# Fitting a nanobody to the loops of a Rieske protein

A surface made mostly of loops poses an awkward chemical problem: a binder must cover nonpolar side chains while accommodating the backbone polar groups and charges between them. The site here, on a Rieske domain-containing protein from Chloroflexota, mixed proline, leucine and isoleucine with histidine, glutamate and arginine.

Target sequence: MTIDVPPVPAPFPAGLAAPGSETGAWTSLLDVEALAPGAMCRVSRGELDLLLAWTDAGIVVTDDRCPHMSAPLSIGMLAGCVVACPLHEGRFDLCSGDPVRMPTTGGLDPDGVYHPTWSPSGGDPKVDPPGKKAEARRLTRVRRIRFYPVRIVAGSTRGNGARGVIEARLPTPAG

Starting nanobody: DVQLQASGGGSVQAGGSLRLSCVASQNISDLDMLGWYRQVPGSQRERVALIWKEEISYAGSVEGRFTISRDNAKNSIYLQMNNLKPEDSAVYYCRAGLDKPYWGQGTQVTVSS

Folding the sequences together gives this model.
Amino acid sequence: MTIDVPPVPAPFPAGLAAPGSETGAWTSLLDVEALAPGAMCRVSRGELDLLLAWTDAGIVVTDDRCPHMSAPLSIGMLAGCVVACPLHEGRFDLCSGDPVRMPTTGGLDPDGVYHPTWSPSGGDPKVDPPGKKAEARRLTRVRRIRFYPVRIVAGSTRGNGARGVIEARLPTPAG
Amino acid sequence: DVQLQASGGGSVQAGGSLRLSCVASQNISDLDMLGWYRQVPGSQRERVALIWKEEISYAGSVEGRFTISRDNAKNSIYLQMNNLKPEDSAVYYCRAGLDKPYWGQGTQVTVSS
């Protein structure tokens, strides 16, 4: 049984707007009917690859890029507000922008706190020998997710399209 | 459209091995994502292994036991499954493509204790 949740934008995380998005143009991305509660969808506009997700807090739009290695979040898993990145087991909260589980390769979280490597199987995590590779891995920083402003506007008047259109403010292309 | 044909499933005792194959109808070297997923009845399809560009990733439950690979010349994706456990029993689906995903028809793996 699913609760009929109306399509609304999630509360916007303060200070985490994608660059240029707060003054950008509203762009239509997807009919609401094409996105189910708990689902994610990838939509591309120009050079932007966007993630649309219907979280427990409402609809969000972010880049379709894991904050660690830029893998597409859309091929991961969404549970509530948390998306699991498909590559290194990182988990990120799409309602706050924060990591909730650091990737298996470790590194610095957004606050600069170091997290070591770990293994999802519970076995021995890999430990790099001292040197440039170990230092590069220690210095890699997982960033907070950035968000595009979202609105739901009137769409098609047909029954399938009556729930509206998801729009986001996207930065104006240079030039 | 890309057509994917999965094969190699079957029944095996716990601790055994199977190799799944997935043959694509066209060149897979241009596809940005290849993977294997699995599904038991009543559950969501879950990621088992994937290749994204040059990165390979495994679900924690199969890491160290399963190996995904590709052969671009044969337009094929493989999943070598070693040390199989009863909890690996599922229908396994290959996937190709990110923006418009293509799925194989599935191949059943059954692991007896």
């Amino acid at each position: 049984m699913t609760i009929d949740v109306p399509p609304v934008p999630a509360p916007f995380p303060a200070g985490l707007a994608a660059p240029g998005s707060e003054t950008g143009a509203w762009t239509s991305l997807l009919d609401v009917e094409a996105l189910a509660p708990g689902a994610m969808c990838r939509v591309s506009r120009g050079e932007l690859d966007l993630l649309l997700a219907w979280t427990d807090a409402g609809i969000v739009v972010t880049d379709d890029r894991c904050p660690h290695m830029s893998a597409p979040l859309s091929i991961g898993m969404l549970a509530g507000c948390v998306v699991a990145c498909p590559l290194h087991e990182g988990r990120f909260d799409l309602c706050s922008g924060d990591p909730v589980r650091m990737p298996t390769t470790g590194g610095l979280d957004p606050d600069g706190v170091y997290h070591p490597t770990w293994s999802p199987s519970g076995g021995d995590p890999k430990v790099d020998p001292p040197g440039k590779k170990a230092e590069a891995r220690r210095l890699t920083r997982v960033r907070r997710i950035r968000f595009y402003p979202v609105r739901i506007v009137a769409g098609s008047t047909r029954g399938n399209g009556a729930r509206g259109v998801i729009e986001a403010r996207l930065p104006t292309p240079a030039g | 459209d890309v057509q994917l044909q999965a094969s190699g499933g079957g029944s095996v005792q716990a601790g055994g091995s199977l190799r799944l194959s997935c043959v694509a109808s066209q060149n897979i070297s241009d596809l940005d994502m290849l993977g294997w997923y699995r599904q038991v009845p009543g559950s969501q399809r879950e990621r088992v292994a994937l290749i994204w560009k040059e990165e390979i990733s495994y679900a924690g439950s199969v890491e160290g036991r399963f190996t995904i690979s590709r052969d671009n010349a044969k337009n094929s994706i493989y999943l070598q499954m070693n040390n199989l456990k009863p909890e690996d029993s599922a229908v396994y689906y290959c996937r190709a493509g990110l923006d418009k995903p293509y799925w194989g028809q599935g191949t059943q793996v059954t692991v007896s204790s």

All structures were predicted, and every binding outcome was computed from them rather than measured. Numbering runs sequentially along each chain, without an antibody scheme. Each variant was built on and compared with the baseline, the best design up to that point.

## 1. L50->V

The binder's L50, in CDR2, rested against target P86. Shortening it to valine left predicted affinity about the same, and the baseline stood. V50 only grazed target I75, suggesting that the P86 contact contributed little in this design.

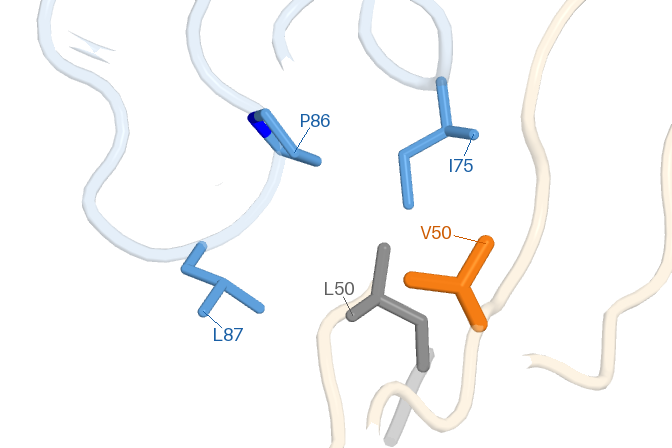
L50->V beside target I75, P86 and L87, with the old side chain gray, the new one orange and target residues blue. Here and below, any dashes link polar atoms that lie close in one sampled model; only those that persist from model to model count as bonds in the text.

## 2. W52->F

Also in CDR2, W52 lay across target S70, A71, P72 and L87. Phenylalanine brought a predicted loss, so tryptophan stayed. The variant could not be placed on the target with confidence, leaving its contacts unknown. Possibly a single ring was too small to span both loop segments.

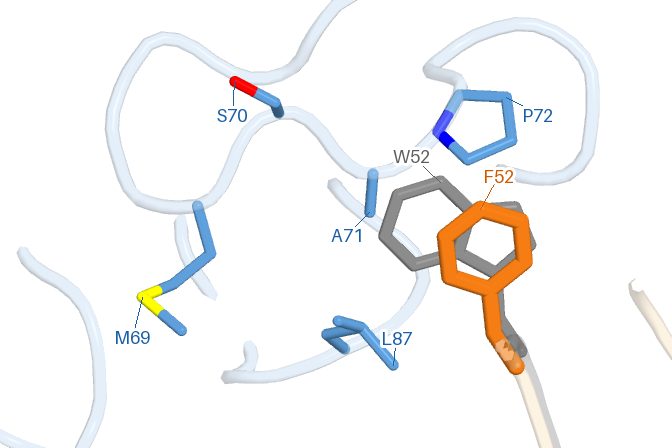
W52->F laid onto the earlier design's pose, with target M69, S70, A71, P72 and L87.

## 3. R95->L

R95, in the binder's CDR3, leaned on target I75. Leucine produced a large predicted gain and entered the baseline.

L95 itself hardly reached I75, but binder Y37 and P101 now did. Binder M33 lost I75, and L98 lost target R42 and P72. Burying a charge against a hydrocarbon is costly, so removing the arginine probably let other nonpolar groups close around the isoleucine.

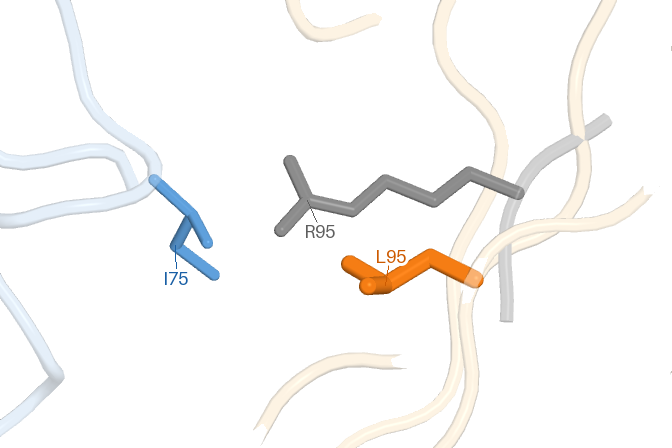
R95->L next to target I75.

## 4. Y58->V

The CDR2 residue Y58 just brushed target E89. With valine, predicted affinity was essentially unchanged, and the change was not kept. V58 made no lasting contact, while binder E63 gained a hydrogen bond to target S121. The ring seemed to matter little.

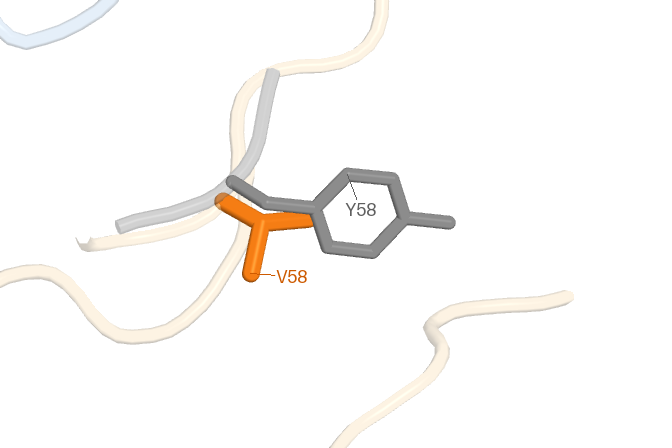
Y58->V, with no target residue close enough to be drawn.

## 5. P101->L

In CDR3, P101 sat against target I75. Predicted affinity fell with leucine, and proline was retained. L101 contacted target R42 instead, a less natural partner for a hydrocarbon. Losing proline's backbone restraint may also have loosened the loop.

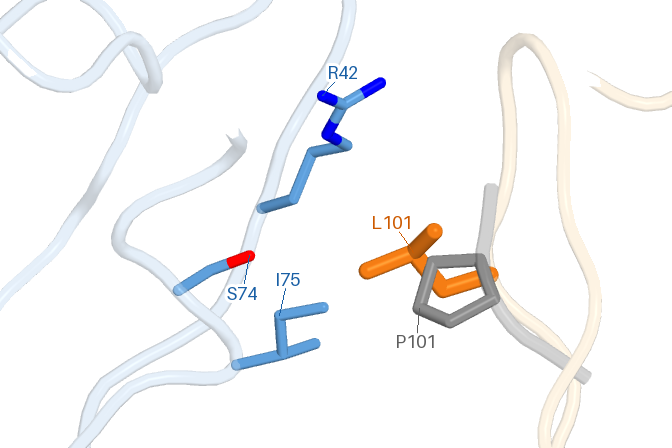
P101->L near target R42, S74 and I75.

## 6. S57->I

S57, in CDR2, touched target L87 and hydrogen-bonded to the backbone of P86 and L87. Isoleucine gave a predicted loss and was discarded.

I57 still touched L87 but made neither bond. Binder E55 lost its L87 contact, while K100 and P101 met target R42. A branched side chain may have crowded the target loop.

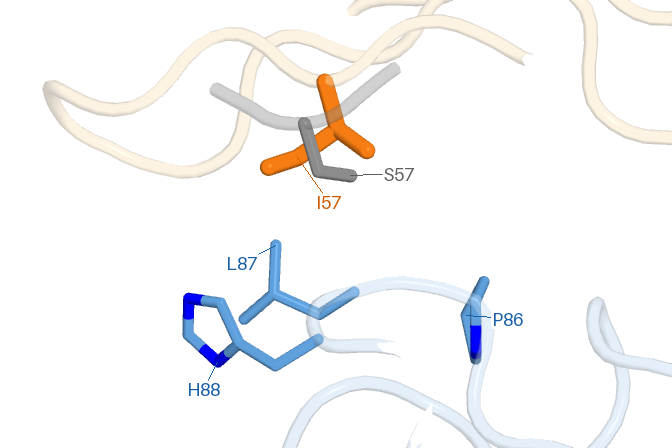
S57->I beside target P86, L87 and H88.

## 7. L50->V

In the baseline containing L95, binder L50 reached target I75, P86 and L87. This time valine lowered predicted affinity, so leucine remained.

V50 only skimmed P86 and L87. Binder E55 lost a hydrogen bond to target H88, and P101 picked up R42. Leucine's length apparently mattered once it bridged three residues, a reminder that a neutral result holds only for the design in which it was obtained.

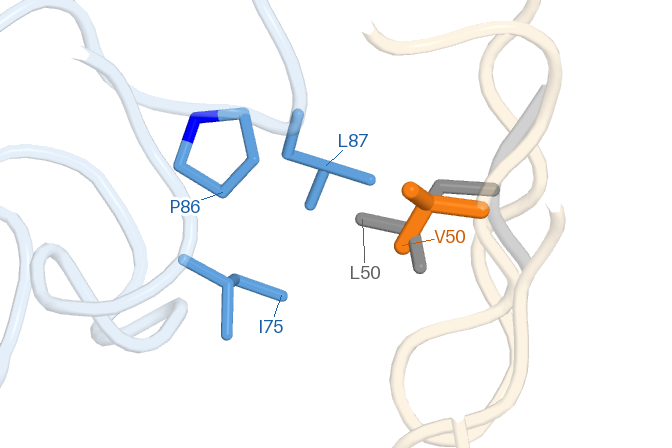
L50->V among target I75, P86 and L87.

## 8. S57->N

Binder S57, with its L87 contact and two backbone hydrogen bonds to the target, was next replaced by asparagine. The result was a predicted loss, leaving the baseline as it was. N57 kept the contact and the bond to L87 but lost the bond to P86. Polarity alone was not enough, perhaps because the larger amide fitted poorly.

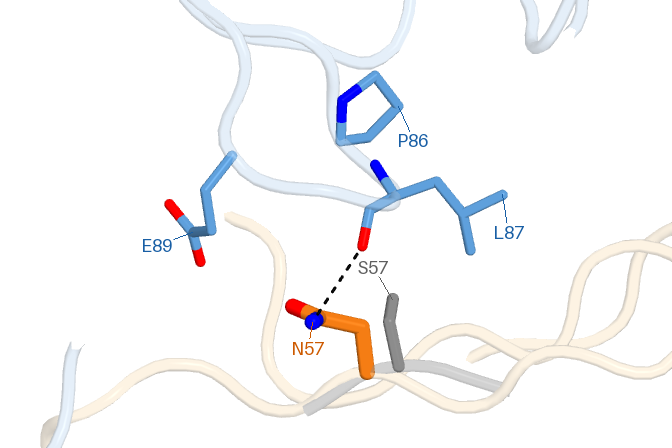
S57->N near target P86, L87 and E89.

## 9. S57->G

Glycine removed the binder side chain lying against target P86 and L87 altogether. Predicted affinity rose, and G57 was carried forward.

G57 scarcely touched L87 and made neither of serine's bonds. However, the framework residue R47 gained a hydrogen bond to the L87 backbone, and binder E55 reached target M69. Taken with isoleucine and asparagine, this suggested that room for neighbours mattered more than the position's own bonds.

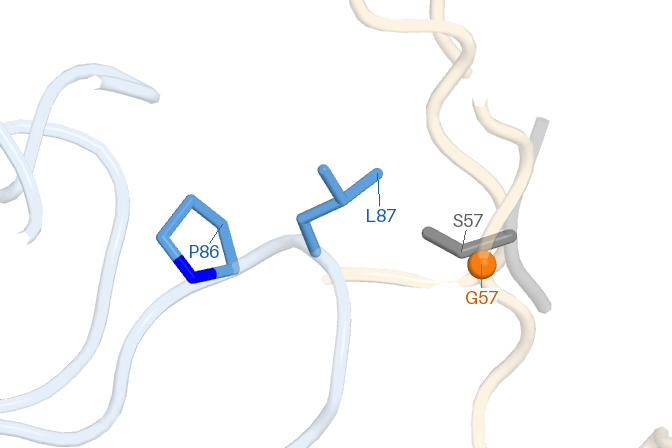
S57->G beside target P86 and L87.

## 10. M33->L

M33, in CDR1, touched target I75 in this baseline. Leucine yielded a predicted gain and was adopted. L33 contacted both I75 and P72, so its branched, less flexible side chain probably fitted this nonpolar patch more closely.

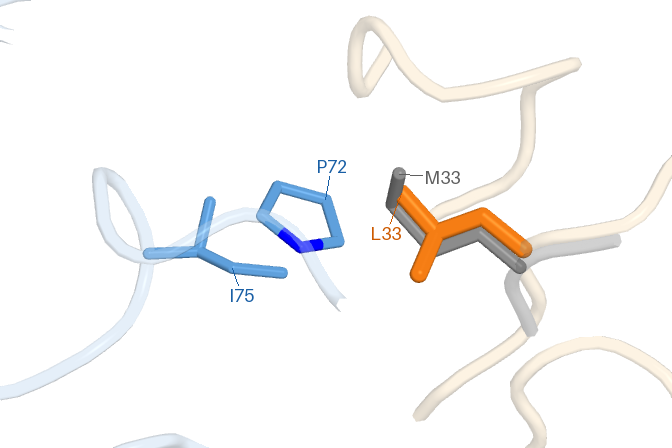
M33->L against target P72 and I75.

## 11. L50->F

Binder L50 still bridged target I75, P86 and L87. Phenylalanine caused a large predicted loss and was rejected.

The pose shifted, and F50 held only P86 and L87. Binder L33 lost P72, and Y37 lost both its packing and its backbone hydrogen bond with I75. New contacts, from binder R47 to the I75 backbone and from L98 to target R42 and P72, did not compensate. The ring was probably too bulky for a space where valine had been too short.

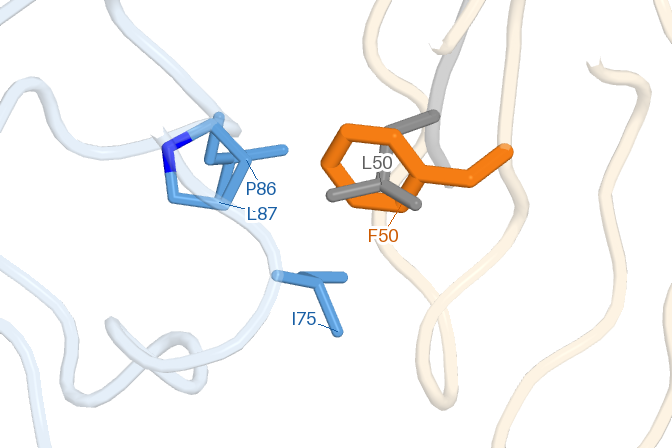
L50->F among target I75, P86 and L87.

## 12. I56->V

I56, in CDR2, had only glancing contact with target L87 and H88. Predicted affinity dropped with valine, and isoleucine stayed.

The V56 backbone hydrogen-bonded to H88, and binder L98 met target R42 and P72, but L33 lost P72 and Y37 lost its hold on I75. The local contacts did not explain these distant effects; isoleucine may have supported the shape of CDR2.

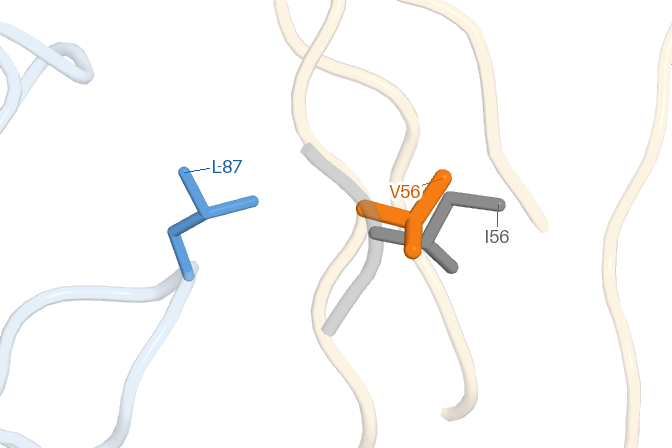
I56->V near target L87.

## 13. E55->Y

The CDR2 residue E55 lay against target M69, L87 and H88, hydrogen-bonded to H88 and formed a salt bridge with R137. Tyrosine led to a large predicted loss and was not kept.

Y55 retained M69 and L87 but neither polar link. Binder L33, Y37 and L50 lost target P72, I75 and L87 respectively, while L98 gained R42 and P72. A neutral ring apparently could not replace the carboxylate.

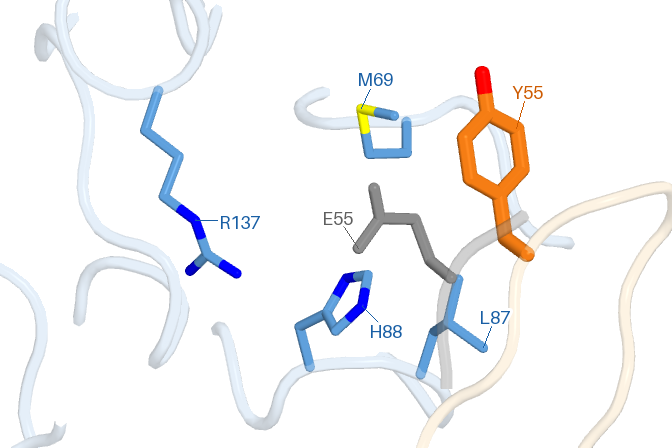
E55->Y with target M69, L87, H88 and R137.

## 14. G57->R

Binder G57 lay at the edge of contact with target L87 and H88. With arginine, predicted affinity fell sharply, so glycine remained.

R57 pressed against both residues, binder E63 formed a salt bridge with target K126, and K100 reached R42. Meanwhile, binder L33, L50 and E55 lost target P72, L87 and M69 respectively. As with the other larger residues here, bulk probably displaced better contacts nearby.

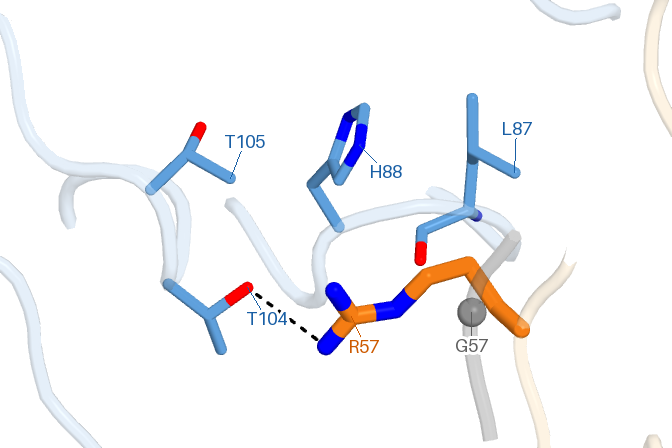
G57->R near target L87, H88, T104 and T105.

## 15. E55->V

Binder E55, the partner of target H88 and R137, was then changed to valine. A large predicted loss followed, and the baseline held.

V55 touched only M69 and L87. The backbones of binder I56, Y58 and G60 gained hydrogen bonds to target H88, L87 and E89, but L33 lost P72 and Y37 lost I75. Since both a large and a small neutral residue fared badly, the missing carboxylate was the likeliest cause.

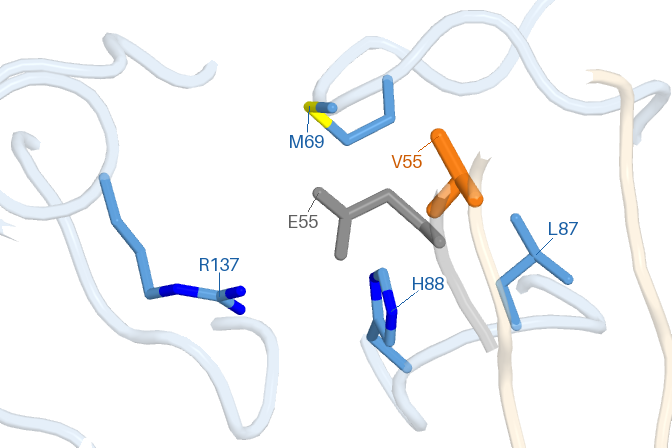
E55->V with target M69, L87, H88 and R137.

## 16. A59->L

A59, in CDR2, made marginal contact with target E89. Leucine made no real difference to predicted affinity and was not adopted. L59 was equally peripheral, so the extra hydrocarbon seemingly found little to cover.

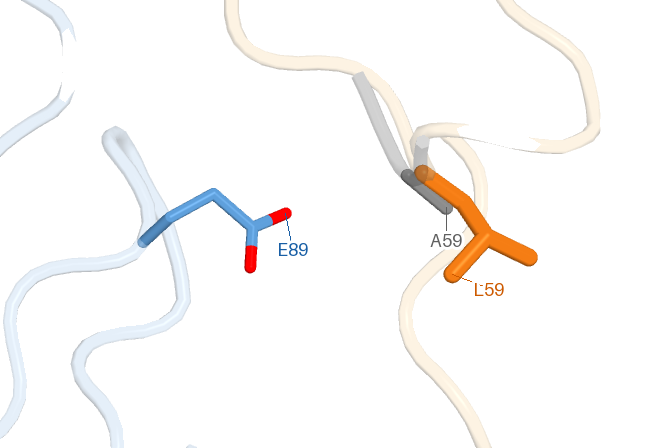
A59->L near target E89.

## What this target wants from a binder

The best design was variant 10, which combined M33->L + S57->G + R95->L. It showed a large predicted gain over the start and a confidently modelled interface.

Final nanobody: DVQLQASGGGSVQAGGSLRLSCVASQNISDLDLLGWYRQVPGSQRERVALIWKEEIGYAGSVEGRFTISRDNAKNSIYLQMNNLKPEDSAVYYCLAGLDKPYWGQGTQVTVSS

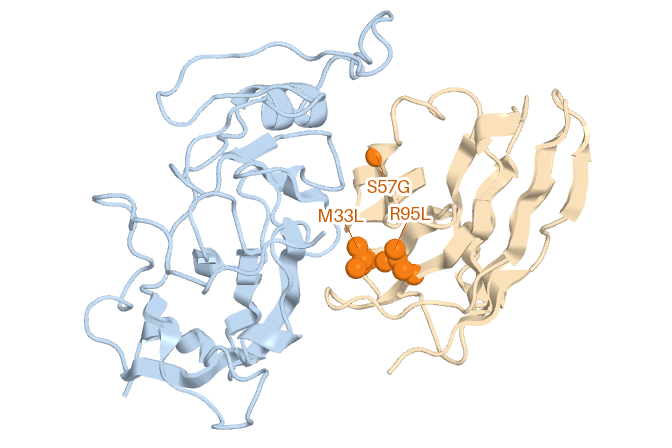
The final complex, with the target pale blue, the binder pale orange and side chains that differ from the start as orange spheres.

The predictions favor close nonpolar cover over target P72, I75, P86 and L87. On the binder, that means leucine at 33 and 50, tryptophan at 52 and proline at 101, with Y37 both covering I75 and bonding to its backbone. Leucine is preferred to arginine at 95, and isoleucine to valine at 56.

Around that patch, the predictions favor glutamate at binder position 55, facing target H88 and R137, and glycine at 57, which appears to give R47 and E55 room. The modelled salt bridges from binder R47 to target E89 and from D99 to R42 were never tested by a change, and D99 also lies near the like-charged target D49. Binder positions 58 and 59 tolerated the changes tried.

The predictions argue against charge beside target I75, bulk at binder position 57, a shorter or aromatic residue at 50, a smaller ring at 52 and a neutral residue at 55.